The target is the ribonuclease P protein component from Betaproteobacteria.

Target sequence: MNSEGTAGDTAQGAGLHRFLRSHKLHGTDEFSSVFAFRRVLRGQFYHLHYRPNGLDTARLGVVVAKKLARRANVRNLVKRIAREIFRRERAGLPACDLIARLQVSPAGVSRAQLNQDLRTLLTRLPRPSAPPPTSRASPPDTSDLST

Starting nanobody, numbered sequentially along the chain: EVQLVESGGGLVQPGGSLRLSCAASGRTSSLDDMAWYRQAPGKGRELVAGIFNEGITFYADSVKGRFTISRDNAKNTLYLQMNSLRPEDTAVYYCAADILRIGSFSETQGDYYDYWGQGTLVTVSS

Predicted structure:
């Protein structure tokens, strides 16, 4: 099991896709810190709260309120689904503390719908500056990113 | 529309306590997040504490362990219990509320909220 949280590792092997303790938010203070940062990407089913963390890896917390899913096995299923997507995507994510907070009842919502929503939100996370491109003369007309 | 009215501010000595209230009225069934902000003289407005409709709370580092946010959804009222007050807590305190948004992609940042109260002054001075 590789516990090094370095981004950019090869996305191979089961060890790289595990959801390790170092990849989780722990305790009320870490959740509060992310929420108090007030950066939120809103999707169809989730709000994704985020805060840059200064570590080598993204970390995840998941919130499923009892009022949205009264049965514990349903709440745990939704959490497991979110953690599964995070495990697969973690190596390519910016080093942010993340909280995926479910906003709607999961009744009648497929696993595929939940997955697609969360994956879309993860792709919209702001990236720190990439290493400088090897050329400043990049074609500006089709790959120009402004925002 | 939603209206927010704060109360409970006043003058208190360092180490003292105050409890702020914010009564929400109007179309309150659409409310989601609520928060307390404060603005000291000559400074920008800053988050103090927030609470989601499902009861999850969060706090600025400067107030953790001293302040407690709570809400009573039946009374549509937000509270801030402020203990161990310091002169640095002197500010106008504002209640803020957001409405629930579902089904569209967007980003929210900073102190953007749909509704704000007029504020209540808290002065901590010996």

All structures and binding outcomes described here are computed, not measured.

The first candidate changes glutamate 54 to glutamine in the binder's CDR2 loop. Introducing this edit is predicted to lower binding sharply. Glu54 rests against target Ala65 and forms a salt bridge with target Arg101. Glutamine is similar in size but neutral, and the variant cannot be placed reliably, suggesting that the charge matters. The starting design remains the incumbent, the best so far.

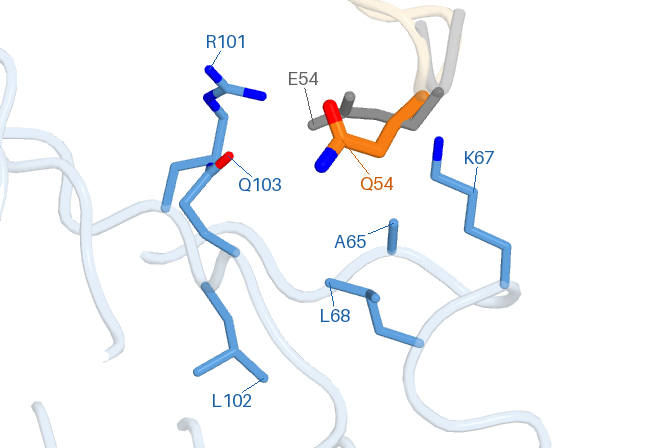
Glutamate 54 to glutamine, overlaid on the earlier pose, with the old side chain gray, the new one orange and target residues, including Ala65 and Arg101, blue. These views use one predicted model apiece and draw its polar contacts as dashes; the description keeps to bonds found in a majority of the models.

Changing threonine 108 to proline in CDR3 is expected to weaken the complex. Thr108 hydrogen-bonds to target Arg42 and pairs its backbone with that of target Val40. Proline, lacking both a hydroxyl and an amide hydrogen, makes no lasting contact. Neighboring backbone bonds also disappear, apparently outweighing new packing by binder Tyr112. Threonine stays.

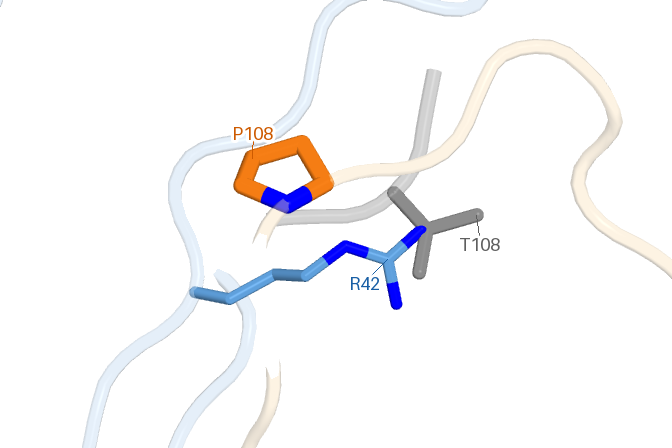
Threonine 108 to proline beside target Arg42, with the old binder overlaid on the new pose.

The candidate changing serine 104 to proline, also in CDR3, is modelled as a stronger binder. Serine only grazes target Gly43, and proline only grazes target Arg42, so contacts do not explain the gain. Proline may stiffen the loop in a useful shape. This candidate becomes the incumbent.

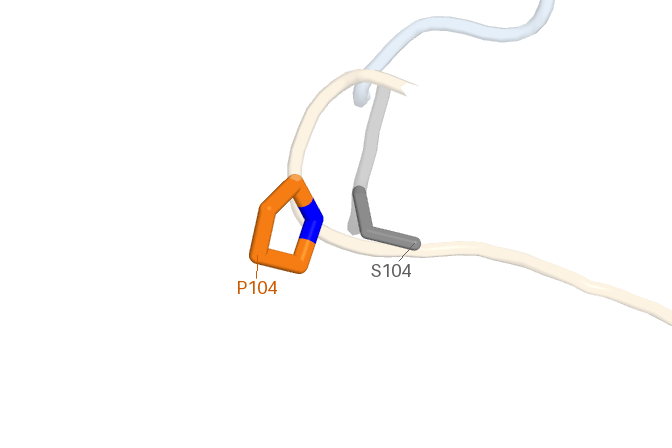
Serine 104 to proline, with no target residue close enough to draw.

Phenylalanine 52 to tyrosine in CDR2, together with threonine 108 to valine, gives a poorer predicted binder than the incumbent. Tyr52 preserves the packing against target Phe35, His49 and Arg101 and adds a hydrogen bond to Arg38. Val108 keeps the backbone bond to target Val40 but trades hydrogen bonding with Arg42 for packing. Neither edit can be blamed alone, and both are dropped.

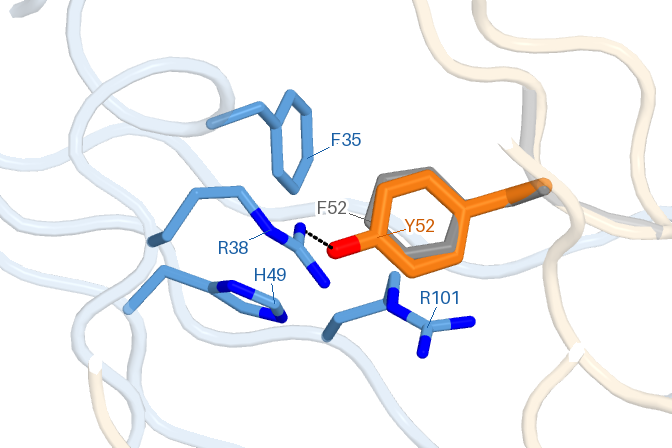
Phenylalanine 52 to tyrosine among target Phe35, Arg38, His49 and Arg101.

After changing asparagine 53 to glutamate in CDR2, predicted affinity is about the same. Both residues lie against target Lys67, and glutamate adds a salt bridge to it. The attraction may merely repay the cost of taking water away from the charges. Asn53 stays.

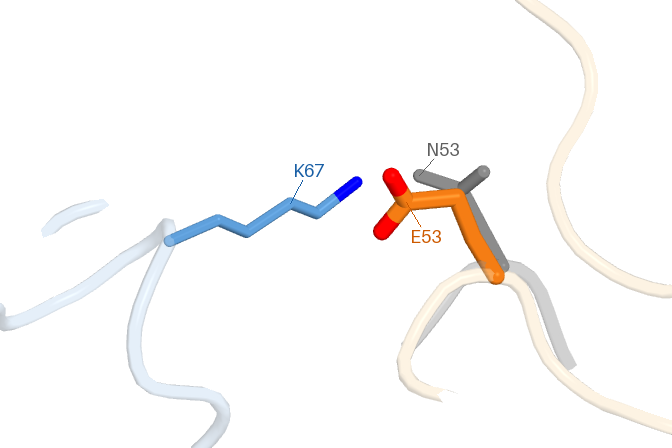
Asparagine 53 to glutamate beside target Lys67.

Consider phenylalanine 52 to tryptophan: this candidate is predicted to bind far worse. Phe52 fits against target Phe35, His49 and Arg101, whereas the variant finds no convincing placement. The larger double ring is probably too bulky for that space, and the incumbent stands.

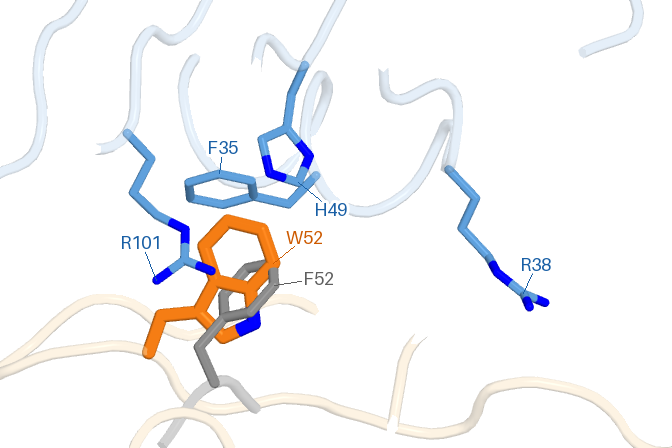
Phenylalanine 52 to tryptophan with target Phe35, Arg38, His49 and Arg101.

Introducing the edit threonine 28 to isoleucine in CDR1 is predicted to raise binding. Neither residue touches the target consistently, so any benefit is presumably indirect, perhaps through loop shape. Ile28 joins Pro104 in the incumbent.

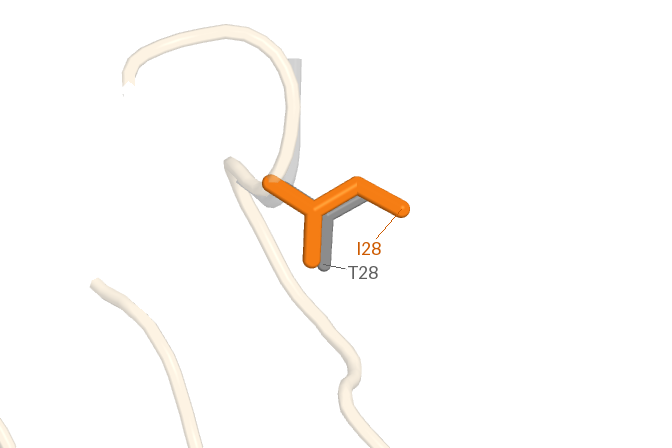
Threonine 28 to isoleucine, with the old binder overlaid on the new pose and no target residue near enough to draw.

Pairing aspartate 32 to leucine in CDR1 with aspartate 98 to serine in CDR3 is expected to weaken the complex greatly. In the incumbent, Asp32 forms a salt bridge with target Arg101, as does Asp98 with target Arg42. Neither replacement holds a contact, the binder shifts, and its Asp33 switches from target Arg38 to Arg101. Lost charge pairing is a plausible cause, although the edits cannot be separated. Both aspartates stay.

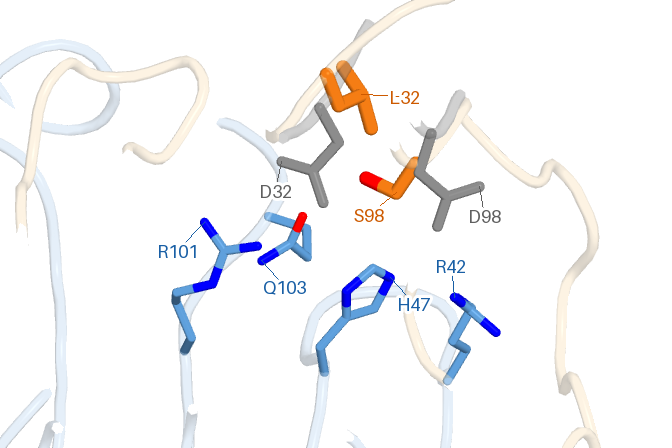
Aspartate 32 to leucine and aspartate 98 to serine, with target Arg42, His47, Arg101 and Gln103.

The candidate changing glycine 110 to aspartate in CDR3 is modelled as a much weaker binder. Gly110 now only brushes target Arg38, and aspartate brushes Arg38 and Arg39 without forming a salt bridge. The binder moves, separating its Asp32 from target Arg101 and its Asp33 and Phe58 from target Arg38, though Asp33 picks up target Arg101. The loop may need glycine's flexibility or small size, and the edit is discarded.

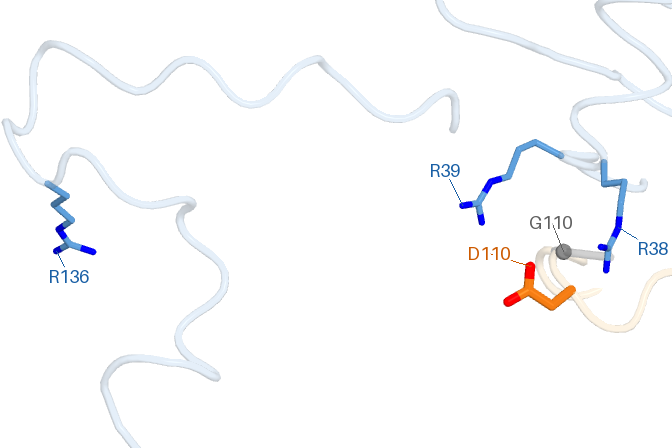
Glycine 110 to aspartate near target Arg38, Arg39 and Arg136.

Glutamate 54 to aspartate gives a far poorer predicted binder than the incumbent. The shorter acid still meets target Ala65 but loses the salt bridge to target Arg101. Elsewhere, contacts rearrange, and a backbone bond between binder Gly103 and target Gln44 disappears. Reach therefore seems to matter alongside charge, and Glu54 stays.

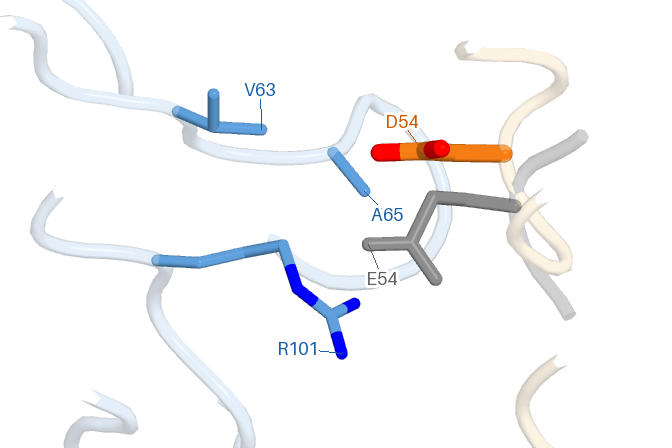
Glutamate 54 to aspartate with target Val63, Ala65 and Arg101.

After changing the binder's own arginine 101 to aspartate in CDR3, predicted affinity is greatly reduced. This arginine lies near the like charge of target Arg42, so an acid might look attractive, but it also makes a backbone hydrogen bond to target His47. The variant has no dependable binding mode, leaving the cause uncertain; arginine may help organize the loop. It is retained.

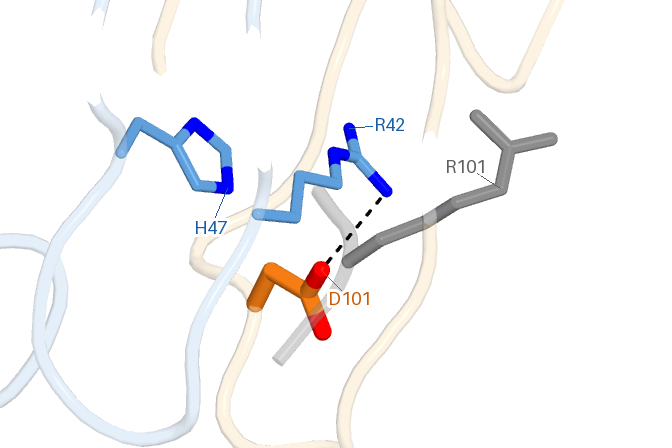
Binder arginine 101 to aspartate near target Arg42 and His47.

Now take glutamate 54 to aspartate together with phenylalanine 105 to valine in CDR3: this candidate is predicted to bind far worse. Here Asp54 keeps both the packing against target Ala65 and the bridge to target Arg101, so a broken bridge cannot explain this loss. Val105 meets target Gly43 in place of Leu121 and Arg124. Since Asp54 is already costly alone, valine's share is unclear. Neither edit is kept.

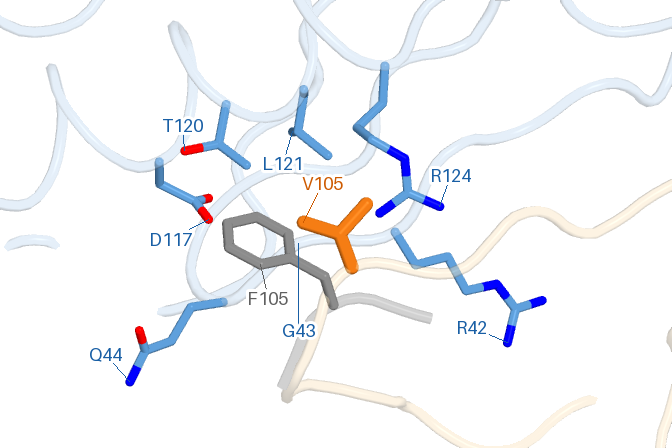
Phenylalanine 105 to valine, with target residues including Gly43, Leu121 and Arg124.

Introducing the edit glutamate 107 to proline in CDR3 is predicted to lower binding sharply. Proline settles against target Arg124, which glutamate hardly reaches. However, the binder shifts, breaking backbone bonds from its Arg101 to target His47 and from its Gly103 to target Gln44. The rigid ring probably distorts the loop, and Glu107 stays.

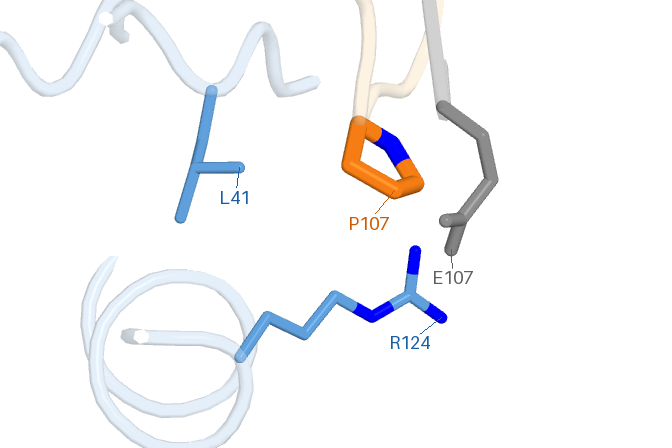
Glutamate 107 to proline near target Leu41 and Arg124.

Combining phenylalanine 105 to glycine with aspartate 111 to tyrosine, both in CDR3, is expected to strengthen the complex. Gly105 gives up the packing against target Leu121 and Arg124. Tyr111 keeps aspartate's contact with target Arg38, extends onto Val40 and hydrogen-bonds to His49. A ring tipped with a hydroxyl plausibly suits this partly polar patch, but glycine may also relax the loop, so neither earns sole credit. Both enter the incumbent.

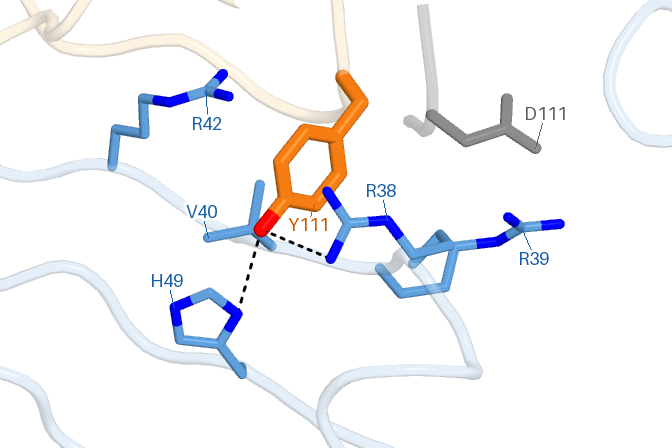
Aspartate 111 to tyrosine near target Arg38, Val40 and His49, with the old binder overlaid on the new pose.

The candidate changing tyrosine 59 to histidine in CDR2 is modelled as binding about equally well. Either residue makes a backbone hydrogen bond to target Ser32, which probably depends little on the side chain. Tyr59 stays.

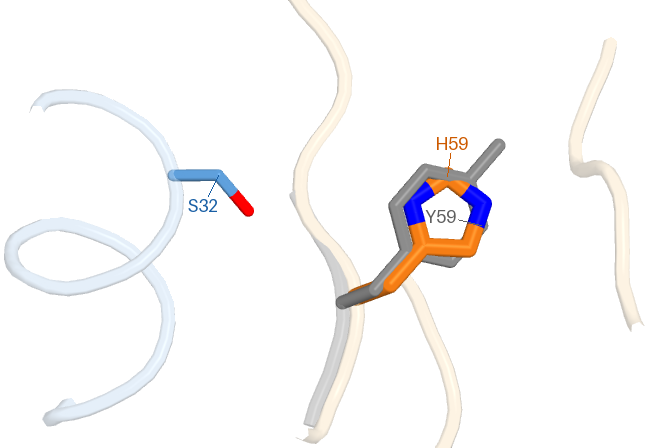
Tyrosine 59 to histidine beside target Ser32.

The best design overall carries threonine 28 to isoleucine, serine 104 to proline, phenylalanine 105 to glycine and aspartate 111 to tyrosine. It is predicted to bind far better than the starting nanobody, with a confidently modelled interface.

Final sequence: EVQLVESGGGLVQPGGSLRLSCAASGRISSLDDMAWYRQAPGKGRELVAGIFNEGITFYADSVKGRFTISRDNAKNTLYLQMNSLRPEDTAVYYCAADILRIGPGSETQGYYYDYWGQGTLVTVSS

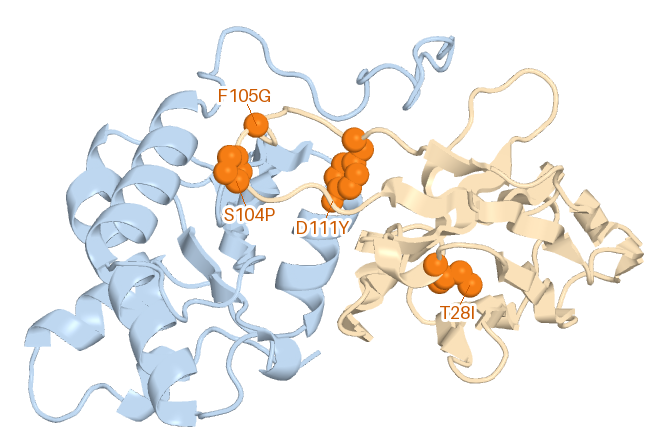
The whole final complex, with the target pale blue, the binder pale orange and side chains that differ from the start as orange spheres.

Against this target, the predictions favor well-placed acids facing its arginines: binder Asp32 and Glu54 at target Arg101, Asp33 at target Arg38, and Asp98 at target Arg42. Hydrophobic binder residues Phe52, Ile56 and Phe58 gather around target Phe35, while framework Leu47 covers target Ala36 and Arg38. In CDR3, the favored design keeps Arg101, sets Ile102 against target Val104, and presents Tyr111 and Tyr113 to target Arg38, with Tyr111 tested only alongside Gly105. Ile28 and Pro104 help with little or no direct contact.

The predictions argue against neutralizing or shortening binder Glu54, removing Asp32 and Asp98 together, enlarging Phe52 to tryptophan, or placing proline at 107 or 108. Nor do they reward negative charge indiscriminately: a new acid brings no expected gain at binder position 53 and a large expected loss at 101 or 110.